Researcher: The target is a DUF2795 domain-containing protein from Microbacterium, possibly one domain of a longer chain. The starting binder is an antibody Fv. Numbering is sequential along each chain shown, HC is the heavy chain, LC the light, and a residue with neither label belongs to the target.
The target sequence is MLLSPTLDRFLASMEYPALRDDLLREAAREGLCTEDRALLESLPEQSYSAAWHIRYRLGRAALAEAFESRKPVAA
The starting binder sequences are VH: QVQLQQSGAELMKPGASVKISCKATGYTKDDTLSEWVKQRPGHGLEWIGEIDILTGKINYNEKFKGKATFTADTSSNTAYMQLSSLTSEDSAVYYCARIVFEGESMLFYWGQGTSVTVSS VL: DIKMTQSPSSMYASLGERVTITCKASQDVDNNLSWFQQKPGKSPKTLIYRAYFLKDGVPSRFSGSGSGQDYSLTISSLEYEDMGIYYCLQNFYITSTFGSGTKLEIK

Predicted starting complex, target first:
């Protein structure tokens, strides 16, 4: 699990379905840190059906960026 | 109800390129990830990659970089995969799939498959 | 690259038998593992997502278990309609990886 505990709890407390704009508005209201809000801003502009749906999209986005920049040659 | 319709079977010569289409109907705006999968007889399923039809973002299986190229037409809800420099190892059934998220569920809706045969 | 080692590659089992198929990932996939069933000439269909959750409409004799790198699909009492090829899929990393498949045949 790559998300901060604060972000994890925030996603669990959200009402679903939620739009990205709903997530960003509530994250600002809850006072999430800059790093966590930036992760939410990286999400595609779409509706999200559950916390794990967001975690799935964030996980692939974050790992995709790390993979691109490092391009591992071997395990 | 999401339904995926793929383009028809292709008989190709070595060295040629082929483009497979995958049109979704019944699609909701929340379900934008389009997956591509290869299945050679006797080799099982192999993930080629995915394209987010809404954003155009692509993730390739490293094995298929240079072989497969994804594009999409958002307005027609159609994903495309082009296979280049075909060899006999590219002979397979190719599936598209769409990941649909409903509440706590993750559902794969699959196309019917497109058979590509590369003659020697 | 994440390698998925699925076993057995094929098996014969009797009606009513308990069947277990395993997948081992080369790295922790954090329960981002799905199980699919494929019948001859047909597209795959989802049985289980997120390691444990049964897709609606899938018979309750199917169940998933495991964590980390080690996952299993169990059929508690084999029925004739369960014949086919079973695949696992990890989708935690930037690349998704299918297991090599398990062909299940009924005596």
């Amino acid at each position: 699990m790559l998300l901060s505990p604060t972000l994890d709890r925030f996603l669990a407390s959200m009402e679903y379905p939620a739009l990205r704009d709903d997530l960003l508005r509530e994250a600002a209201r809850e006072g999430l840190c800059t790093e966590d809000r930036a992760l939410l801003e990286s999400l595609p502009e779409q509706s999200y059906s559950a916390a794990w749906h967001i975690r799935y999209r964030l996980g692939r986005a974050a790992l995709a960026e790390a993979f691109e920049s490092r391009k591992p040659v071997a395990a | 109800q999401v339904q995926l319709q793929q383009s028809g079977a292709e008989l190709m010569k070595p060295g040629a390129s082929v483009k497979i289409s995958c049109k979704a109907t019944g699609y909701t705006k929340d379900d934008t990830l389009s997956e591509w999968v290869k299945q050679r007889p006797g080799h099982g399923l192999e993930w080629i990659g995915e394209i987010d039809i809404l954003t155009g973002k692509i993730n390739y299986n490293e094995k298929f970089k240079g072989k497969a190229t994804f594009t999409a037409d958002t307005s027609s809800n159609t994903a495309y995969m082009q296979l280049s420099s075909l060899t006999s190892e590219d002979s397979a059934v190719y599936y598209c799939a769409r990941i649909v998220f409903e509440g706590e569920s993750m559902l794969f809706y699959w196309g019917q498959g497109t058979s590509v045969t590369v003659s020697s | 690259d994440i390698k998925m080692t699925q076993s057995p590659s094929s098996m014969y089992a009797s009606l009513g038998e308990r069947v277990t198929i395993t997948c081992k990932a080369s790295q922790d996939v954090d329960n981002n593992l799905s199980w699919f069933q494929q019948k001859p000439g047909k597209s795959p269909k989802t049985l289980i997502y997120r390691a444990y959750f049964l897709k609606d409409g899938v018979p309750s004799r199917f169940s998933g278990s495991g964590s980390g790198q080690d996952y299993s699909l169990t059929i508690s009492s084999l029925e004739y309609e369960d014949m086919g090829i079973y695949y696992c899929l990890q989708n935690f990393y930037i690349t998704s990886t299918f297991g090599s498949g398990t062909k299940l045949e009924i005596k």
What does the site look like?

Modeller: It is a helical face with W52, H53, Y56, R57 and R60, flanked by loop residues such as Q46 and S49. In the starting model, HC E50 and HC D52 form salt bridges with R60 and R57, HC F101 rests against W52, H53 and Y56, and the third LC loop gathers around R60. Structures and binding calls alike are computed, not measured, so whether any candidate really binds is unknown.

Researcher: The first candidate is HC L33I. L33 lies against the target's R57. Is this something I'd regret ordering, binding-wise?

Modeller: Not really; predicted binding is unchanged, and the incumbent stays. I33 still rests on R57, probably because the two side chains are similar in size and equally nonpolar.

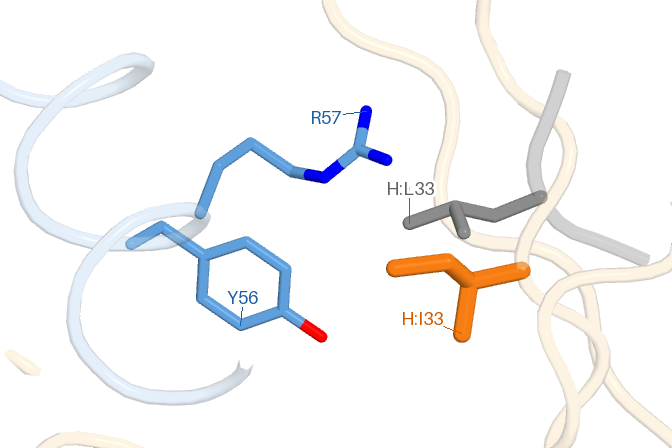
Close-up of HC L33I, with the old side chain in gray, the new one in orange and the target's Y56 and R57 in blue. Here and below, any dashes link polar atoms that lie close in one sampled model; a bond that most other predictions lack is treated as absent in the text.

Researcher: Next, HC D30Y + HC G103K + LC R50G. The backbones of HC D30 and HC G103 H-bond to the target's Q46 and S49; D30 also touches S47, and LC R50 covers W52. Would this make the binder better?

Modeller: Probably not; it is predicted to be worse, so the incumbent stays. The model cannot place this complex reliably, so the new contacts are unreadable. One possible cause is the long, charged lysine replacing a glycine, but the three changes can't be separated.

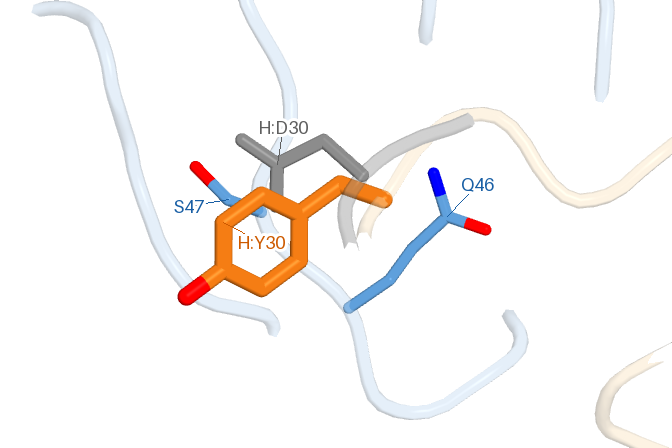
HC D30Y laid onto the earlier design's pose, near the target's Q46 and S47.

Researcher: If we introduce LC Y93G, should we expect the binder to improve? Y93 touches the target's L63, and its backbone H-bonds to R60.

Modeller: Yes, improvement is predicted, and this becomes the incumbent. G93 only brushes R60, and LC N91 loses its backbone H-bond there. In exchange, HC L33 now reaches Y56, while HC E50 H-bonds to Y56 and lies against R60. Removing a bulky ring may let the rest of the binder settle closer.

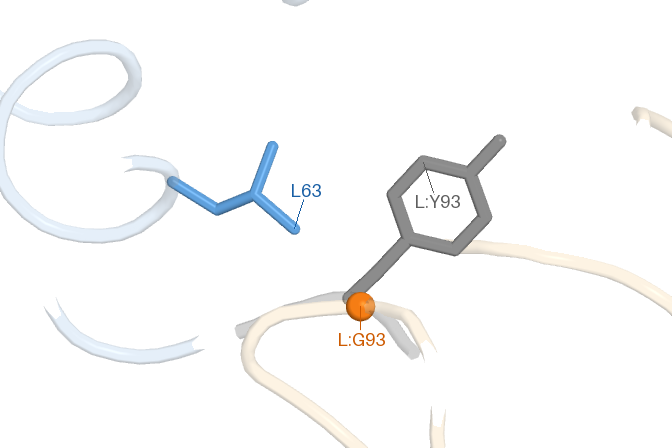
Close-up of LC Y93G beside the target's L63.

Researcher: Is LC N91L an upgrade? N91 sits against the target's Y56.

Modeller: No, more of a sidegrade in the predictions; the incumbent stays. L91 makes only light contact with Y56 and R60. Leucine is similar in size to asparagine, which may be why little is lost, even though the polarity changes.

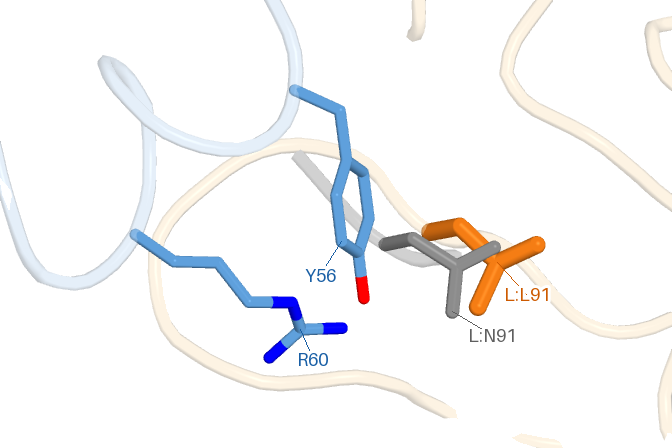
Close-up of LC N91L with the target's Y56 and R60.

Researcher: Now HC L33I + HC E102D + LC N31G. In the incumbent, HC L33 touches the target's Y56 and R57, HC E102 skims S49, and LC N31 has no steady contact. Is binding worse or better?

Modeller: Worse, by prediction, and the incumbent stays. I33 keeps R57 but loses Y56, and LC N32 comes away from W52. D102 still skims S49, G31 touches nothing steadily, and the backbone of LC T95 gains an H-bond to R60. Lost contact with two aromatic residues may outweigh that gain, though no single change can be blamed.

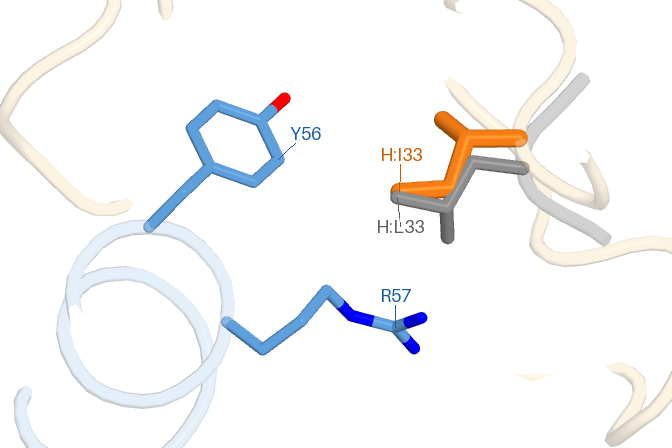
Close-up of HC L33I with the target's Y56 and R57.

Researcher: Say what HC I53P + LC F92A + LC I94R does to the interaction. HC I53 has no steady contact, LC F92 grazes the target's M1, and LC I94 lies on L63 and F67 while its backbone H-bonds to R60.

Modeller: It is predicted to loosen it; the incumbent stays. R94 keeps the R60 bond and adds a backbone-to-backbone one with G59, but leaves L63 and F67. A92 only grazes G59, and P53 still touches nothing steadily. HC D30 loses Q46 and S47, while HC D31 picks up H-bonds to Q46 and H53, and the HC N59 side chain one to the backbone of R60. Lost nonpolar contact is a plausible cause, but the changes came together.

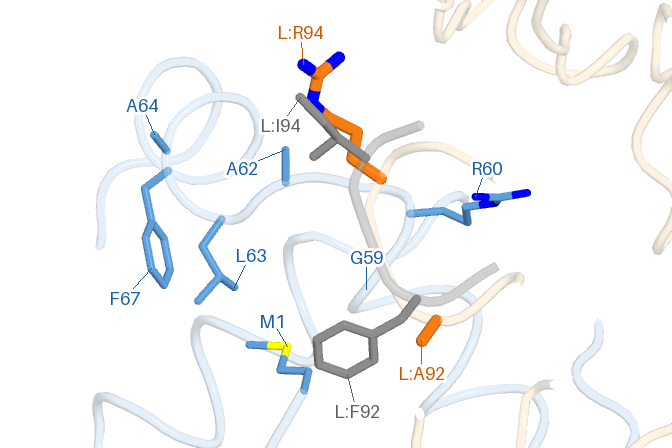
Close-up of LC I94R and LC F92A with the target's M1, G59, R60, A62, L63, A64 and F67.

Researcher: Is HC D30Y + HC L33I + HC F101D + LC N32Q something I'd regret ordering? D30 holds the target's Q46 and S47, L33 meets Y56 and R57, F101 sits on H53 and Y56, and LC N32 covers W52.

Modeller: Probably; predicted binding gets much worse, and the incumbent stays. No trustworthy complex emerges, so there are no new contacts to read. Swapping an aromatic ring for a negative charge at HC 101 is a likely contributor, though not an isolated one.

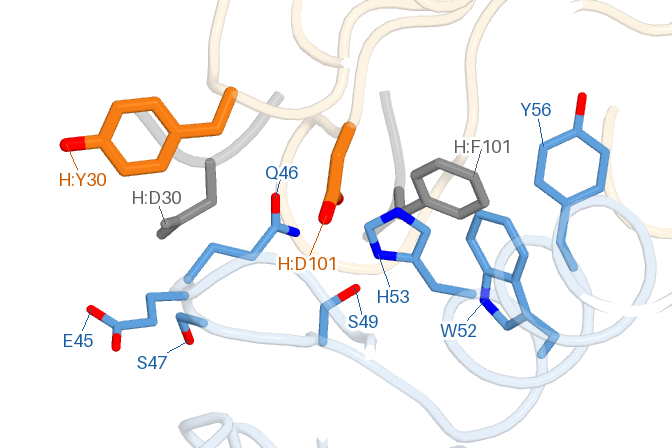
Close-up of HC F101D and HC D30Y with the target's E45, Q46, S47, S49, W52, H53 and Y56.

Researcher: Would HC I53L make the binder better? I53 has no steady target contact.

Modeller: Probably not; it is predicted to be worse, and the incumbent stays. L53 doesn't touch the target steadily either. HC D30 loses its hold on Q46 and S47, while the LC T95 backbone gains an H-bond to R60. The contacts show what shifts, but not why so mild a change causes it.

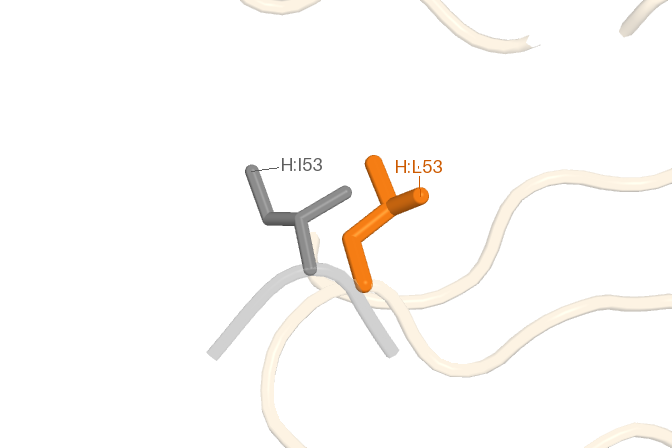
Close-up of HC I53L, with no target residue near enough to be drawn.

Researcher: If we introduce HC D30V + HC D52E + HC F101Y + LC R50S, should we expect improvement? D30 holds the target's Q46 and S47, D52 pairs with R57, F101 meets H53 and Y56, and LC R50 covers W52.

Modeller: No, expect a steep decline; the incumbent stays. Again the model gives no dependable placement. D52E keeps the charge and F101Y the ring, so the loss of R50's long side chain is one suspect, but the set doesn't isolate it.

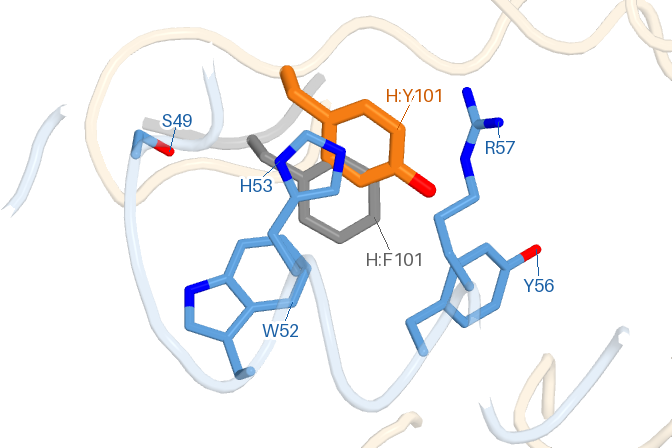
Close-up of HC F101Y with the target's S49, W52, H53, Y56 and R57.

Researcher: Is HC T32N + LC D30E + LC R50N + LC I94G an upgrade? HC T32 grazes the target's Q46 and R57, LC D30 touches nothing steadily, LC R50 covers W52, and LC I94 sits on L63 and F67.

Modeller: No, a predicted downgrade; the incumbent stays. N50 still covers W52, N32 grazes only Q46, E30 remains without steady contact, and G94 just skims G59, R60, L63 and A64. HC D31 gains H53 and a salt bridge with R57, and the HC E104 backbone H-bonds to W52, but HC E50 loses its H-bond to Y56, HC D30 loses S47 and HC T55 loses P44. Glycine has no side chain to fill the space at LC 94, which may contribute.

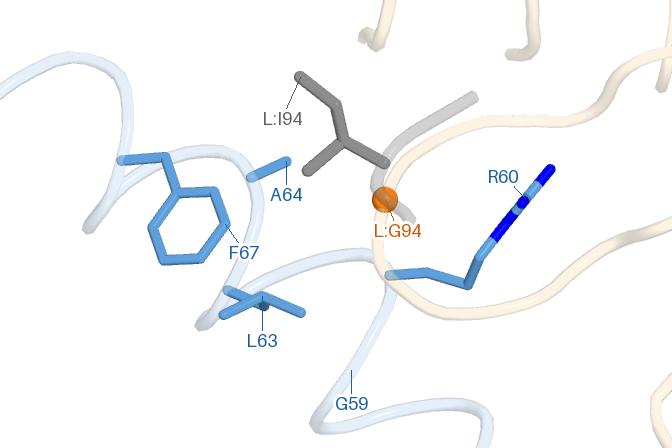
Close-up of LC I94G with the target's G59, R60, L63, A64 and F67.

Researcher: Is binding worse or better with HC L54A + HC E102F + LC T95N + LC S96G? L54 grazes the target's E45, E102 skims S49, T95 grazes R60, and S96 H-bonds to R60.

Modeller: Worse, according to the model; the incumbent stays. G96 only grazes R60, A54 and N95 have no steady contact, and F102 still skims S49. The HC D30 backbone bond to Q46 and the HC E50 bond to Y56 also go. Glycine lacks serine's hydroxyl, a plausible part of the loss.

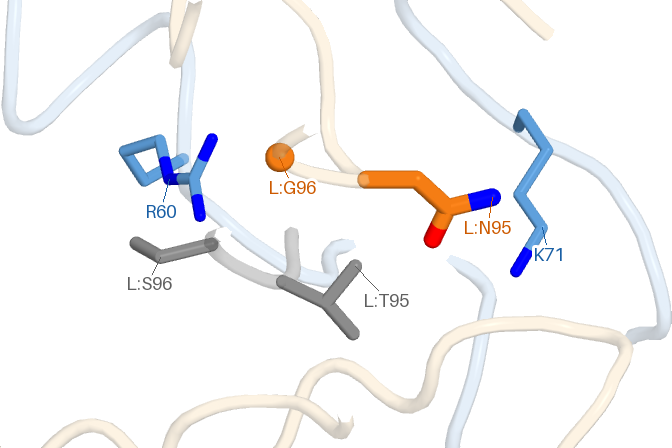
Close-up of LC S96G and LC T95N with the target's R60 and K71.

Researcher: Say what HC L33Y + HC T55D + LC D30E does. L33 touches the target's Y56 and R57, T55 touches P44, and LC D30 has no steady contact.

Modeller: The prediction is a looser interaction, and the incumbent stays. Y33 keeps R57 but not Y56, D55 leaves P44, and E30 reaches nothing steadily. HC D31 now bonds Q46 and H53 and pairs with R57, but HC D52 loses its own R57 salt bridge, HC E50 its Y56 bond, and HC D30 its bond to the S47 backbone. Tyrosine's extra bulk may disturb this area, though the changes aren't separated.

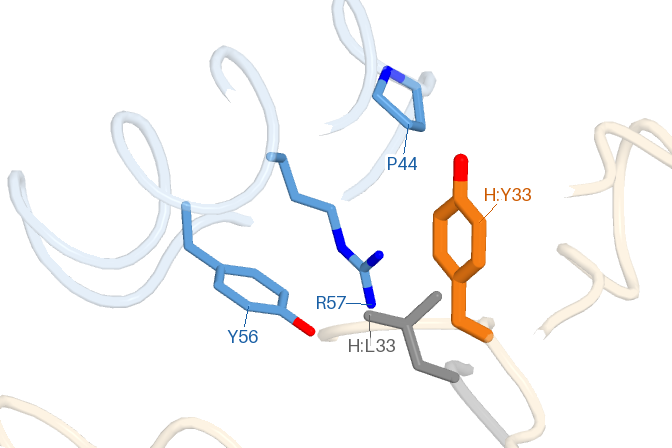
Close-up of HC L33Y with the target's P44, Y56 and R57.

Researcher: Is HC T55N + HC I99L + HC E102D + LC I94R one to regret? T55 touches the target's P44, I99 sits on Y56, E102 skims S49, and LC I94 covers L63 and F67.

Modeller: Not really; predicted binding is unchanged, and the incumbent stays. L99 still sits on Y56, N55 grazes P44, and D102 skims S49. R94 keeps its backbone bond to R60 but leaves L63 and F67. The LC T95 backbone gains R60 as the HC D30 side chain loses the S47 backbone. The gains and losses may simply offset each other.

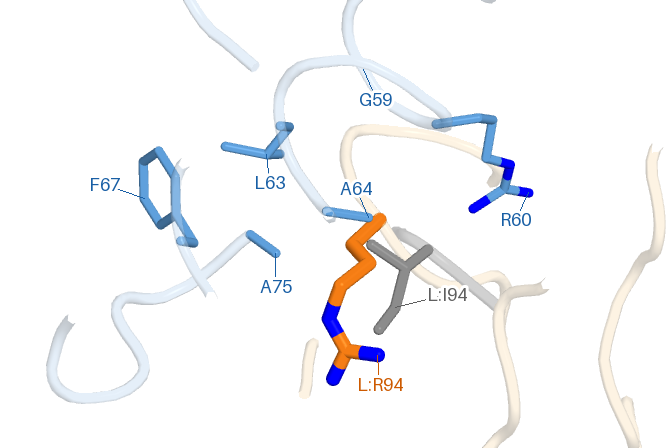
Close-up of LC I94R with the target's G59, R60, L63, A64, F67 and A75.

Researcher: Would HC E50Y + HC D52Y + HC G103V + LC I94V make the binder better? E50 pairs with the target's R60 and H-bonds to Y56, D52 pairs with R57, G103's backbone bonds S49, and LC I94 covers L63 and F67.

Modeller: Probably not; it looks far worse in the predictions, and the incumbent stays. The pose is too uncertain to read. The likeliest reason is charge: two acids facing two arginines are gone, although the other two changes may add to the damage.

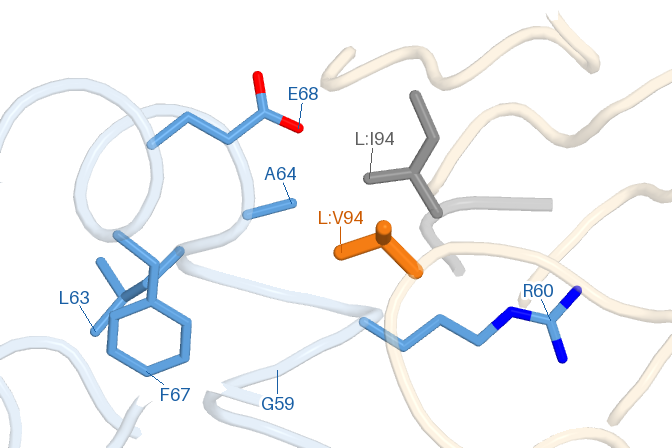
Close-up of LC I94V with the target's G59, R60, L63, A64, F67 and E68.

Researcher: If we introduce HC L54I + LC R50K + LC I94L, should we expect improvement? L54 grazes the target's E45, R50 covers W52, and I94 covers L63 and F67.

Modeller: No, expect a decline; the incumbent stays. K50 still covers W52, L94 touches R60, L63 and A64 and keeps its backbone bond to R60, and I54 has no steady contact. The LC T95 backbone gains R60, but HC E50 loses its bond to Y56 and HC D30 its bond to the S47 backbone. All three swaps are conservative, and the contacts don't settle which one matters.

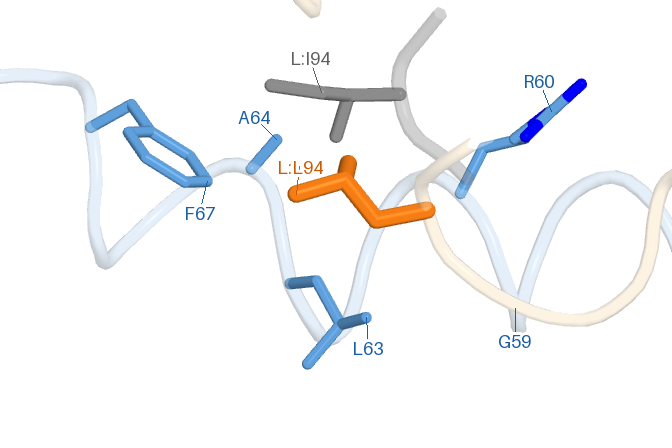
Close-up of LC I94L with the target's G59, R60, L63, A64 and F67.

Researcher: Is HC L107I + LC N31G + LC I94R an upgrade? HC L107 and LC N31 have no steady contact, while LC I94 covers the target's L63 and F67.

Modeller: Yes, a predicted upgrade, and it becomes the incumbent. R94 keeps its backbone bond to R60 without covering L63 or F67, the LC T95 backbone adds another bond to R60, G31 grazes W52, and I107 stays clear of the target. That extra bond is the only clear gain, so the contacts explain the result only in part, and the three changes share the credit.

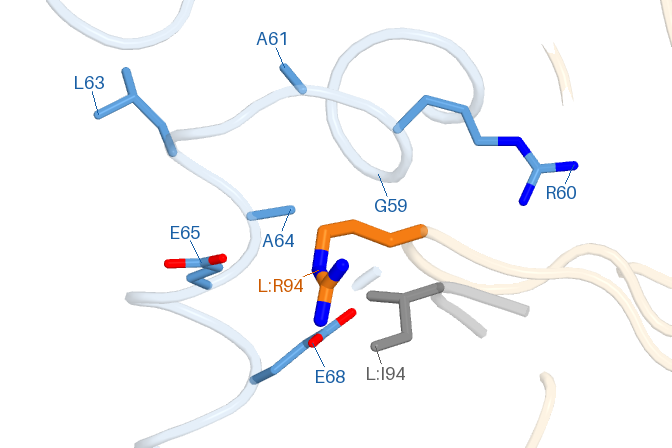
Close-up of LC I94R with the target's G59, R60, A61, L63, A64, E65 and E68.

Researcher: Is binding worse or better with HC G103Q + HC M106T + LC R50G + LC N91H? G103's backbone bonds the target's S49, M106 and N91 touch Y56, and R50 covers W52.

Modeller: Much worse, by prediction; the incumbent stays. No reliable complex forms in the model. M106T and R50G both shorten side chains that touch aromatic residues, a plausible cause that the set leaves unproven.

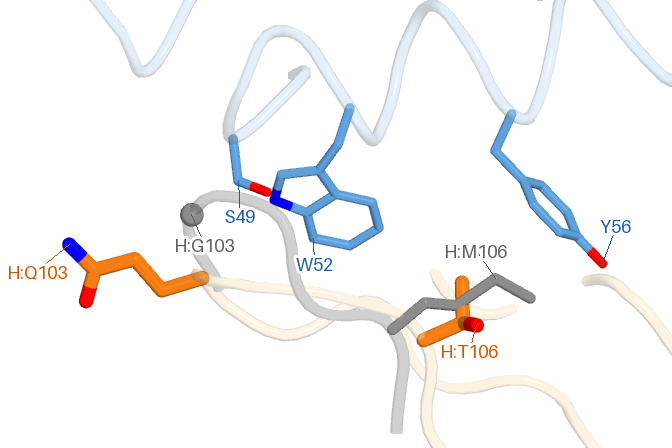
Close-up of HC M106T and HC G103Q with the target's S49, W52 and Y56.

Researcher: Say what HC D30S + LC V29I + LC N32S + LC N91L does. D30 holds the target's Q46 and S47, V29 touches nothing steadily, N32 covers W52, and N91 sits on Y56.

Modeller: It is predicted to tighten the interaction, and it becomes the incumbent. S30 only grazes Q46, but HC D31 now H-bonds to Q46 and H53 and lies against R57. S32 still covers W52, L91 still sits on Y56, and I29 stays clear; HC T55 loses P44. An acid near R57 is favorable by charge, which may help, but the credit belongs to the group.

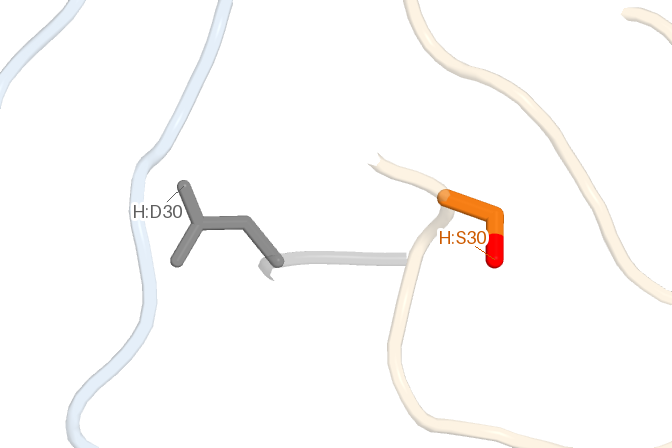
HC D30S with the old binder laid onto the new pose, where no target residue is near enough to be drawn.

Researcher: Where does that leave us?

Modeller: That candidate is the best overall, predicted to bind far better than the start, with moderate confidence in its interface. It combines LC Y93G with the two later winning sets.
The final binder sequences are VH: QVQLQQSGAELMKPGASVKISCKATGYTKSDTLSEWVKQRPGHGLEWIGEIDILTGKINYNEKFKGKATFTADTSSNTAYMQLSSLTSEDSAVYYCARIVFEGESMIFYWGQGTSVTVSS VL: DIKMTQSPSSMYASLGERVTITCKASQDIDGSLSWFQQKPGKSPKTLIYRAYFLKDGVPSRFSGSGSGQDYSLTISSLEYEDMGIYYCLQLFGRTSTFGSGTKLEIK

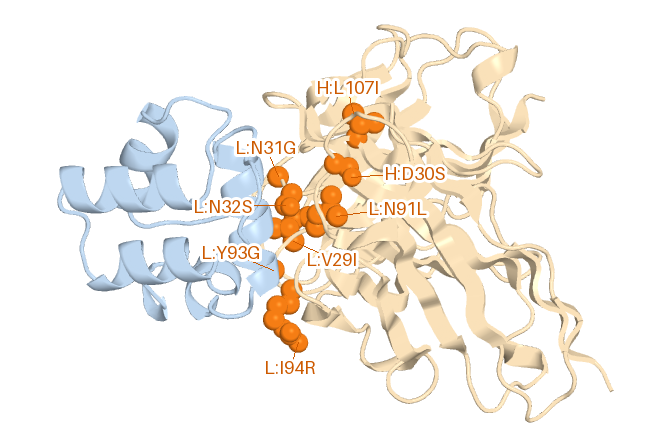
The whole final complex, with the target in pale blue, the binder in pale orange and the side chains that differ from the start as orange spheres.

Researcher: So what does this target want from a binder?

Modeller: The predictions favor acids facing its arginines: HC E50 for R60, and HC D52 for R57, with HC D31 alongside. Sets that replace E50 or D52 fare far worse, though always with other changes. They also favor keeping HC F101 against H53 and Y56, and nonpolar HC L33, I99 and M106 around Y56. At HC 33, isoleucine is neutral alone in the start but sits in losing sets later; at HC 99, leucine appears tolerable.

On the light chain, small is best supported at 93, where glycine was tested alone. Position 91 accepts asparagine or leucine, and S96 is worth keeping for R60. R50 covers W52; lysine and asparagine can too, yet every set that changes it loses. Arginine at 94 appears in losing, neutral and winning sets, so its value depends on its companions.

Avoid side chains larger than glycine at HC 103, since every set carrying one declines, and leave HC I53 alone, because even leucine there is predicted to hurt. At HC 30, serine appears in a winning set, tyrosine and valine only in losing ones. Outside the single changes, these are leanings, not proof.